# Interface swaps in a minibinder against MLP-like protein 34

The starting design was a helical minibinder of 67 residues, and it could not be placed reliably on its target, MLP-like protein 34 from Beta vulgaris subsp. vulgaris. Every structure and every verdict on binding here came from computation, not measurement.

Target sequence: MAQFHKLEKEVELKCCADKIFQMFLANQSNIPDVCSHNVQSNKVLQGGWTCVGSTRKWDCVIDGKAQCIIERIDAIDEENKIIYRSMVDADILKIHYKTFANKFQVIPKENECCVLKLTFEYEKINEDAPEPHQIMEFSLDTINKLACHLASAN

Starting binder sequence: SSDDMSDIMFLIAYANRLRQEGNETGDEAKKEEAKALFREIAARMEEAGFDPESNSSAKYVVEAIES

This is the structural model for those sequences.
Amino acid sequence: MAQFHKLEKEVELKCCADKIFQMFLANQSNIPDVCSHNVQSNKVLQGGWTCVGSTRKWDCVIDGKAQCIIERIDAIDEENKIIYRSMVDADILKIHYKTFANKFQVIPKENECCVLKLTFEYEKINEDAPEPHQIMEFSLDTINKLACHLASAN
Amino acid sequence: SSDDMSDIMFLIAYANRLRQEGNETGDEAKKEEAKALFREIAARMEEAGFDPESNSSAKYVVEAIES
């Protein structure tokens, strides 16, 4: 049987850890307003924005191509600022991946800075499926734009 | 501990995927496997001190046992 694959990146951010964490939890509905080029809209489909098990639909542009992604929050650890999510339906998944999940962790640092660690865990449809670098680049670009916004909104 | 919760969060994601696959394909064995895994996760969360009354992931796991 296929094994899970991992791709992991860290980014240093000049914004408060709590603020960037809440942007991906309680304040997700604000993301299209801040990063409208990357994300055109998002909507809760089932549950609520901060509920484990809830789903939302993201309309975004990845590598110059419009994508519609249905995402579920699988778990939340507020104490350690971790969110676990999975892409439950997306055209990009159907082409390359049977499953695609991510772990989003914010680690506080001094002087209102933080480190964000983003880990993808995925099963490829076959050995020819690429590593998800384009999805990672999109995610980090979006995170950096949000962090810049949050740093300026003191 | 954060290591315990990280292991538990991975198991929750896996159990959700298994349940989704079972529901999409009508595979009752996968549905039952997912429920068994949620029961194991619930036990691990209880041992780690995560209370469904105050922890939303623990609450979700307990509720997921009864689909």

Each design was made by swapping residues in the parent, meaning the best binder up to that point.

## Helix 1 and helix 3 of the binder

Arginine 17 to asparagine, glutamine 20 to isoleucine and tyrosine 60 to proline brought a decline in predicted affinity from the parent. Neither design had a dependable pose, so contacts could not explain it. Proline may have disturbed helix 3, but its effect was not separated from the two swaps in helix 1.

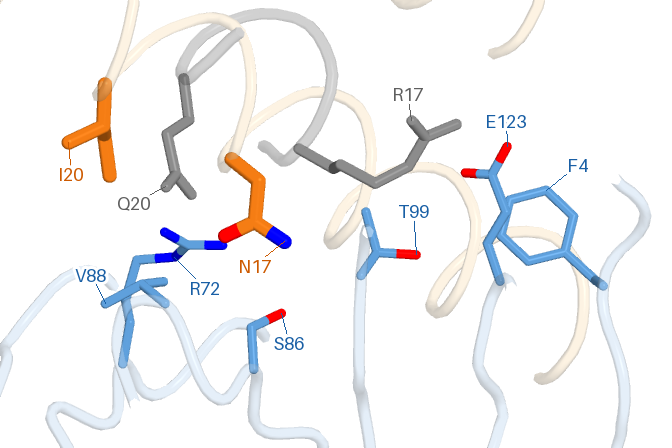
Arginine 17 to asparagine and glutamine 20 to isoleucine, with old side chains gray, new ones orange, and target residues including Arg72, Val88 and Thr99 blue. Only one of the repeated predictions is pictured each time, with dashes for its possible hydrogen bonds; a bond that most other predictions lack is treated as absent in the text.

With serine 2 to leucine, alanine 13 to arginine and asparagine 16 to tyrosine, predicted binding came out weaker than for the parent. All three enlarged side chains on helix 1, but the binder still found no settled position and the cause remained unclear.

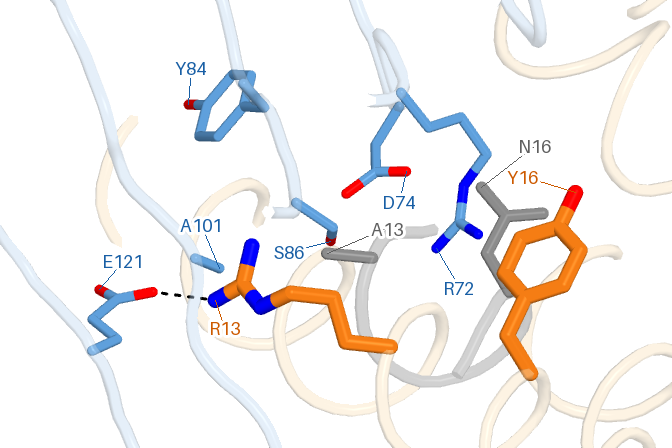
Alanine 13 to arginine and asparagine 16 to tyrosine, with target Arg72, Asp74 and Tyr84.

Arginine 17 to histidine and serine 57 to asparagine rendered the modelled binder far stickier toward the target. A defined pose appeared, with His17 on helix 1 resting against target Thr99. On helix 3, Asn57 lay against target Ala75 and hydrogen-bonded to the backbone of target Ile76, which its amide may reach more easily than a short serine could. Neither swap was tested alone, and both were carried forward in the new parent.

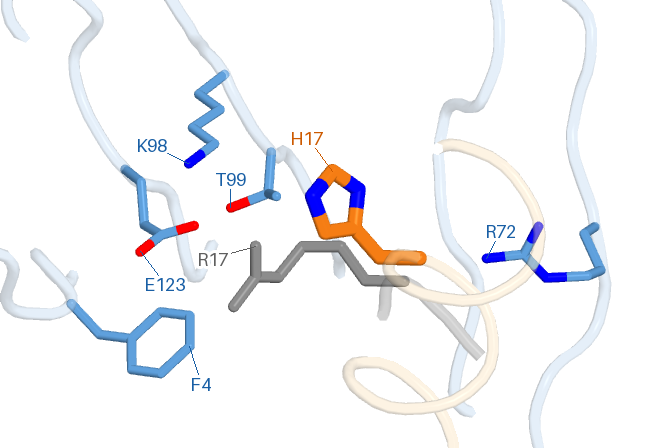
Arginine 17 to histidine, with target Arg72, Lys98 and Thr99.

Carrying glutamine 20 to asparagine and asparagine 57 to serine, the binder was greatly impaired in predicted binding. In the parent, Gln20 had hydrogen-bonded to target Arg72 and leaned on target Val88, while Asn57 held the target backbone. Both side chains became shorter and the pose became uncertain, perhaps because those partners were harder to reach.

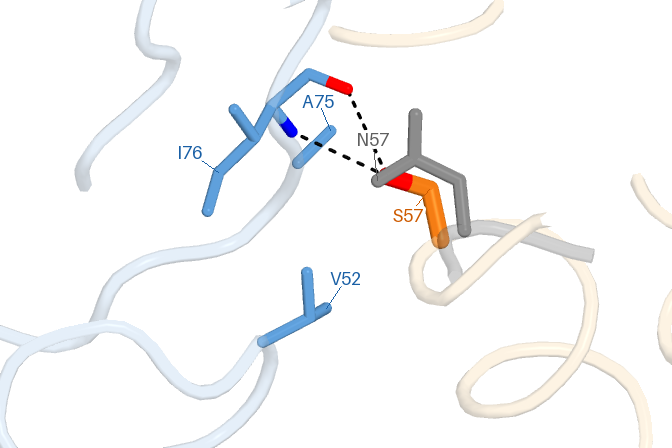
Asparagine 57 to serine, with target Val52, Ala75 and Ile76.

According to the prediction, alanine 13 to glycine, glutamine 20 to glycine and glutamate 21 to valine made the binder much worse at holding the target. Ala13 had sat against target Asp74 and Gln20 had engaged target Arg72, whereas Glu21 only grazed target Lys98. No reliable pose remained. The glycines removed contacting side chains and may also have loosened helix 1.

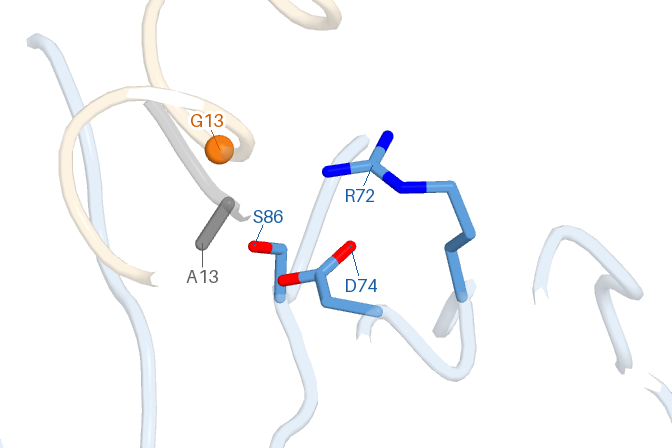
Alanine 13 to glycine, with target Arg72, Asp74 and Ser86.

## Target Lys103 and the strand from Arg72 to Asp77

Serine 2 to glutamate and serine 6 to aspartate were evaluated together, and the computed call on binding was strongly unfavorable. Asp6 replaced a hydrogen bond to target Lys103 with a salt bridge and also bonded to target Tyr84, while Glu2 hardly reached the target. Binder Phe10 gained contact with target Ala101, but binder Met9 came away from target Ile76, Asp77 and Ile82. That lost packing may have outweighed the polar gains.

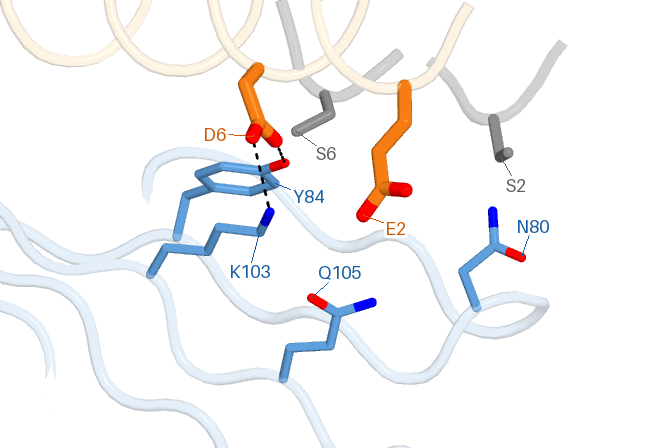
Serine 6 to aspartate and serine 2 to glutamate, with target Asn80, Tyr84, Lys103 and Gln105.

Serine 6 to methionine, histidine 17 to threonine and asparagine 57 to tyrosine brought a steep decline in predicted affinity. The binder could no longer be placed with confidence. Methionine lacks the hydroxyl that had bonded to target Lys103, and the other swaps replaced the residues lying on target Thr99 and Ala75, so any of the three could have contributed.

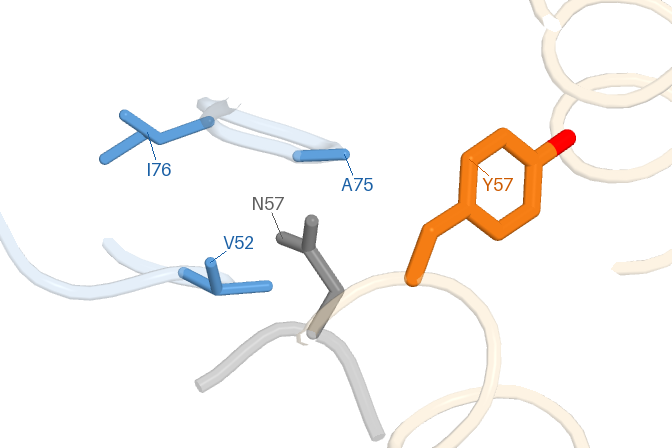
Asparagine 57 to tyrosine, with target Val52, Ala75 and Ile76.

With asparagine 16 to glutamate, glutamate 21 to serine and asparagine 57 to isoleucine, computed binding came out far weaker than for the parent. The pose was unresolved. Asn16 had lain along target Arg72 and hydrogen-bonded to target Asp74, which might repel a glutamate. Isoleucine's side chain could not reproduce the bond from Asn57 to the target backbone.

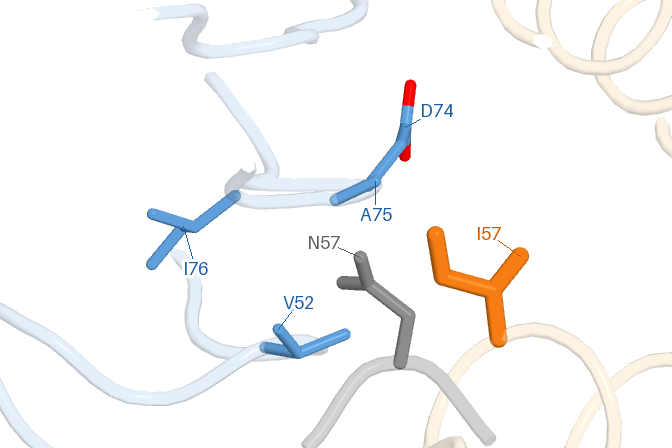
Asparagine 57 to isoleucine, with target Val52, Asp74, Ala75 and Ile76.

## The middle of helix 1 and the surface around target Tyr84

Phenylalanine 10 to arginine, histidine 17 to glutamine and tyrosine 60 to histidine rendered the binder much less sticky in the prediction. Phe10 had only brushed target Tyr84 and Glu121. Arg10 formed a salt bridge with that glutamate but came near the positive target Lys103. Gln17 kept contact with target Thr99 and bonded to target Arg72.

His60 touched only target Val52, where tyrosine had also covered Gly53. Binder Ile12 and Tyr14 lost target Asp74 and Phe4, respectively. Here too, added polar contacts apparently failed to make up for thinner packing.

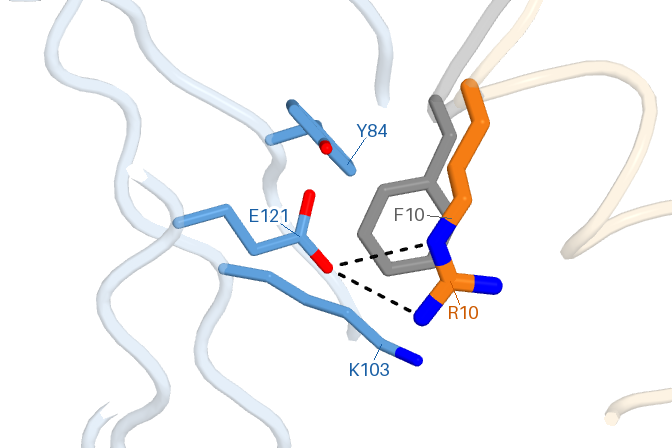
Phenylalanine 10 to arginine, with target Tyr84, Lys103 and Glu121.

Carrying tyrosine 14 to phenylalanine and asparagine 16 to aspartate, the binder was severely impaired in modelled binding. It had no trustworthy pose, although both swaps nearly preserved shape. One removed a hydroxyl from the ring that had met target Phe4, and the other put a negative charge where Asn16 had bonded to target Asp74. Repulsion was a plausible cause, but it was not isolated.

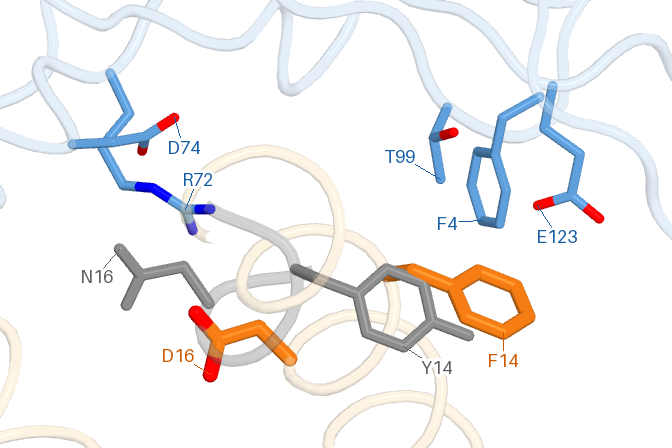
Tyrosine 14 to phenylalanine and asparagine 16 to aspartate, with target Phe4, Arg72 and Asp74.

Serine 2 to glutamate, serine 6 to aspartate and phenylalanine 10 to arginine were predicted to make the binder worse at holding the target. Glu2 met target Asn80, Asp6 paired with target Lys103, and Arg10 lay on target Tyr84 while pairing with target Glu121. Binder Tyr14 lost target Phe4. The drop was smaller than with the two acidic swaps alone, and Met9 kept its packing, suggesting that Arg10 helped in this setting.

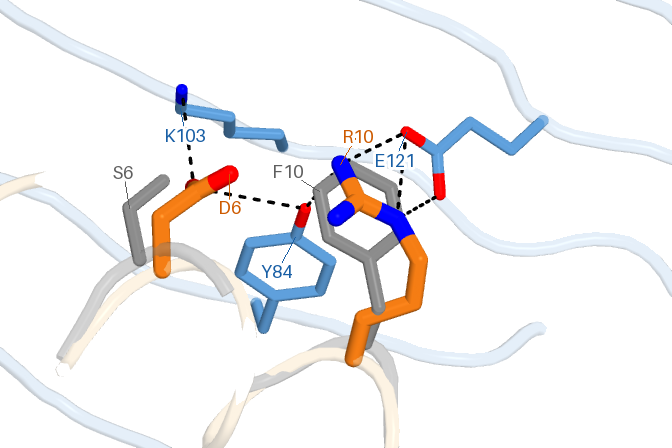
Phenylalanine 10 to arginine and serine 6 to aspartate, with target Tyr84, Lys103 and Glu121.

For phenylalanine 10 to tryptophan, isoleucine 12 to lysine and asparagine 57 to tyrosine, the predicted effect on binding was highly unfavorable. Lysine might have complemented target Asp74, where Ile12 had rested, but no clear pose emerged to show this. The larger rings may have fitted poorly, and the amide that had bonded to the backbone of target Ile76 was again missing.

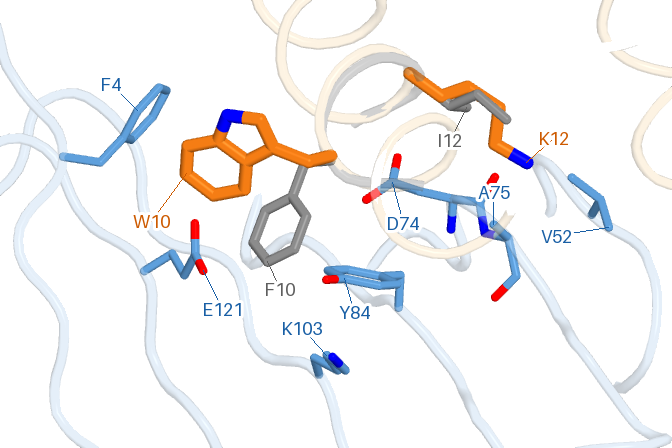
Phenylalanine 10 to tryptophan and isoleucine 12 to lysine, laid onto the parent's pose, with target Asp74, Tyr84 and Glu121.

Phenylalanine 10 to leucine and glutamate 21 to lysine brought a large decline in predicted affinity. Leu10 settled against target Tyr84, and Lys21 skimmed target Lys98 as the glutamate had. Elsewhere, binder Ser6 lost its bond to target Lys103 and binder Tyr14 left target Phe4. The charge reversal near a lysine may have added a cost, but the contacts only partly explained so large a drop.

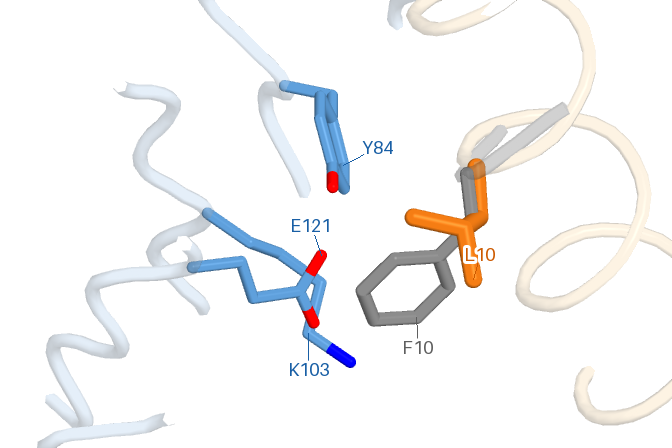
Phenylalanine 10 to leucine, with target Tyr84, Lys103 and Glu121.

With serine 2 to arginine and tyrosine 14 to isoleucine, expected binding came out weaker than for the parent. Ser2 had lacked a steady partner, and Arg2 only grazed target Gln105. Ile14 scarcely reached target Phe4, probably because it is shorter than tyrosine, and the bond from Ser6 to target Lys103 disappeared.

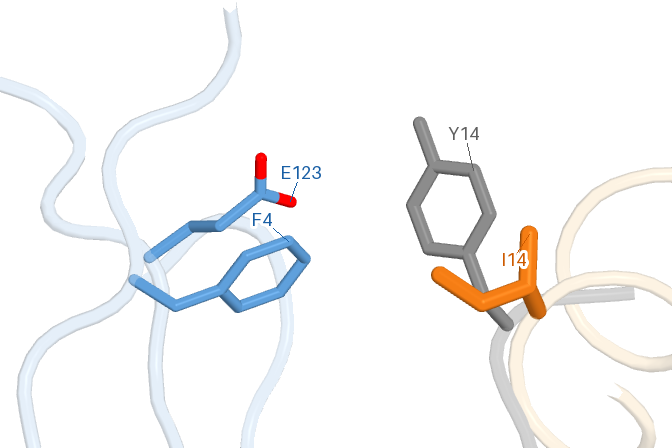
Tyrosine 14 to isoleucine, with target Phe4 and Glu123.

## The target's loop at Val52 and the neighboring strands

Phenylalanine 10 to arginine, alanine 13 to valine and serine 56 to glutamine rendered the modelled binder stickier toward the target. Ser56 had made only glancing contact with target Val52. The longer Gln56 hydrogen-bonded to the backbone of target Thr50 and Val52 and nestled against Cys51 and Val52 in that loop. Val13 kept alanine's contact with target Asp74 and added target Tyr84, while binder His17 gained a bond to target Ser86.

These gains apparently outweighed placing Arg10 near the like charge of target Lys103 and losing three parent contacts: Ser6's bond to that lysine, Ile12 on target Asp74 and Tyr14 on target Phe4. No single swap could be credited, and all three entered the new parent.

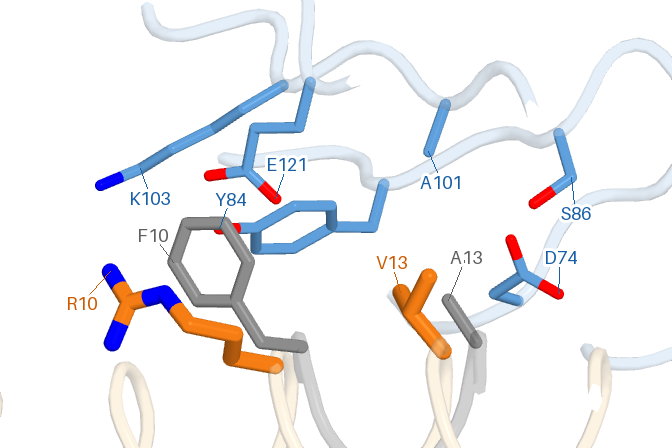
Alanine 13 to valine and phenylalanine 10 to arginine, with target Asp74, Tyr84, Lys103 and Glu121.

Carrying asparagine 16 to aspartate and tyrosine 60 to glutamine, the binder was heavily impaired in predicted binding relative to this parent. Its placement became uncertain. An acid again replaced the hydrogen-bond partner of target Asp74, and the ring covering target Val52 and Gly53 was gone. Either change could have been responsible.

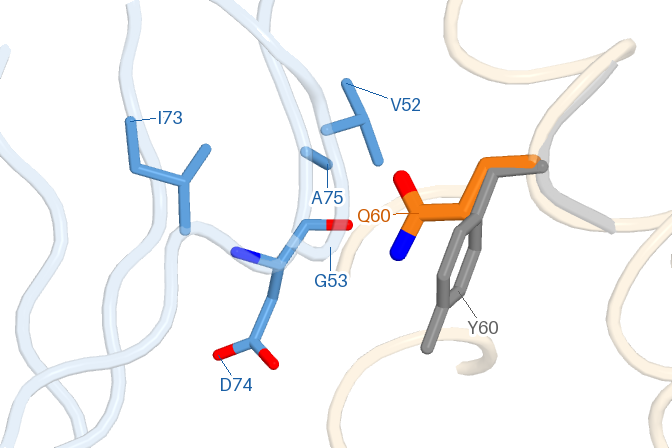
Tyrosine 60 to glutamine, laid onto the parent's pose, with target Val52 and Gly53.

According to the prediction, methionine 9 to phenylalanine, asparagine 16 to glutamate and asparagine 57 to leucine made the binder far worse at holding the target. No convincing pose was found. Flexible Met9 had fitted among target Ala75, Ile76, Asp77, Ile82 and Tyr84, where a rigid ring might sit badly. The other swaps removed the amides that had bonded to target Asp74 and Ile76.

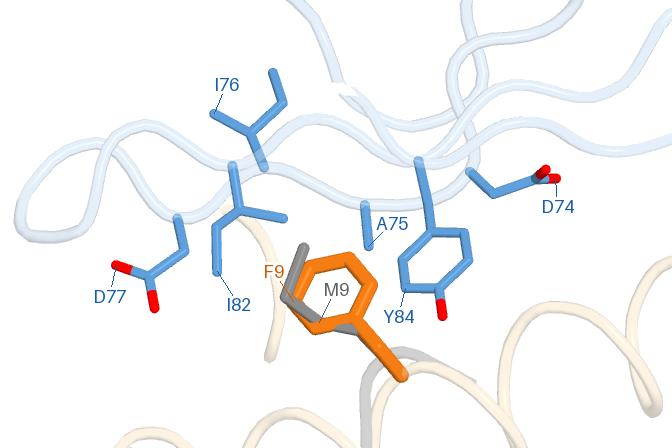
Methionine 9 to phenylalanine, laid onto the parent's pose, with target Ile76, Asp77, Ile82 and Tyr84.

Serine 6 to aspartate, glutamine 20 to aspartate and glutamate 24 to arginine were evaluated together, and the computed call on binding was favorable. Where Ser6 had merely brushed target Lys103, Asp6 formed a salt bridge with it and hydrogen-bonded to target Tyr84. Asp20 traded glutamine's hydrogen bonds to target Arg72 and the Val88 backbone, along with its packing on that valine, for a salt bridge with Arg72.

Binder position 24 had no lasting contact before or after, and binder Arg19 now approached the like charge of target Arg72. The new charge pairs plausibly explained the gain, though neither was isolated. All three swaps were kept.

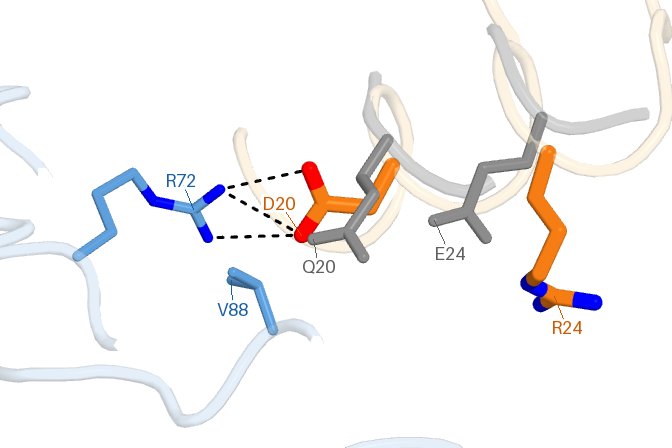
Glutamine 20 to aspartate and glutamate 24 to arginine, with target Arg72 and Val88.

## The whole interface

That last design was the best overall, with a confidently modelled interface and far better predicted binding than the start. It had gained Asp6, Arg10, Val13, His17, Asp20, Arg24, Gln56 and Asn57.

Final binder sequence: SSDDMDDIMRLIVYANHLRDEGNRTGDEAKKEEAKALFREIAARMEEAGFDPESNQNAKYVVEAIES

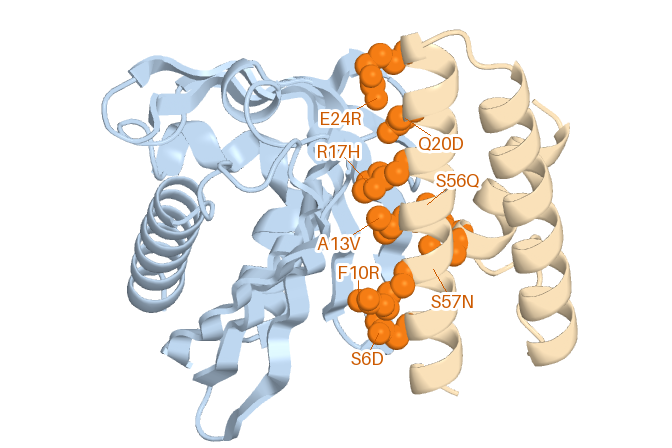
The final complex, with the target pale blue, the binder pale orange, and side chains that differ from the start as orange spheres.

The predictions favored laying helix 1 across the target's strands, with flexible, nonpolar Met9 between target Ile76, Ile82 and Tyr84, and compact Val13 against target Asp74 and Tyr84. Hydrogen-bonding side chains came next: Asn16 for target Asp74, and His17 for target Ser86 beside Thr99. Complementary charges flanked these, pairing Asp6 with target Lys103, Asp20 with target Arg72 and, in the final model, Arg10 with target Glu121. On helix 3, the favored side chains were amides at 56 and 57 that bonded to the target backbone, and a tyrosine at 60 covering target Val52 and Gly53.

The predictions disfavored every design that put an acid at binder position 16 or replaced Asn57 or Tyr60, as well as those that added glycine or proline to a helix, although these swaps always came with others. Salt bridges alone were not enough, since Asp6 and Arg10 appeared in both better and worse designs. The favored designs added such charges while keeping the packing of Met9 and Tyr60 and the hydrogen bonds to the target backbone.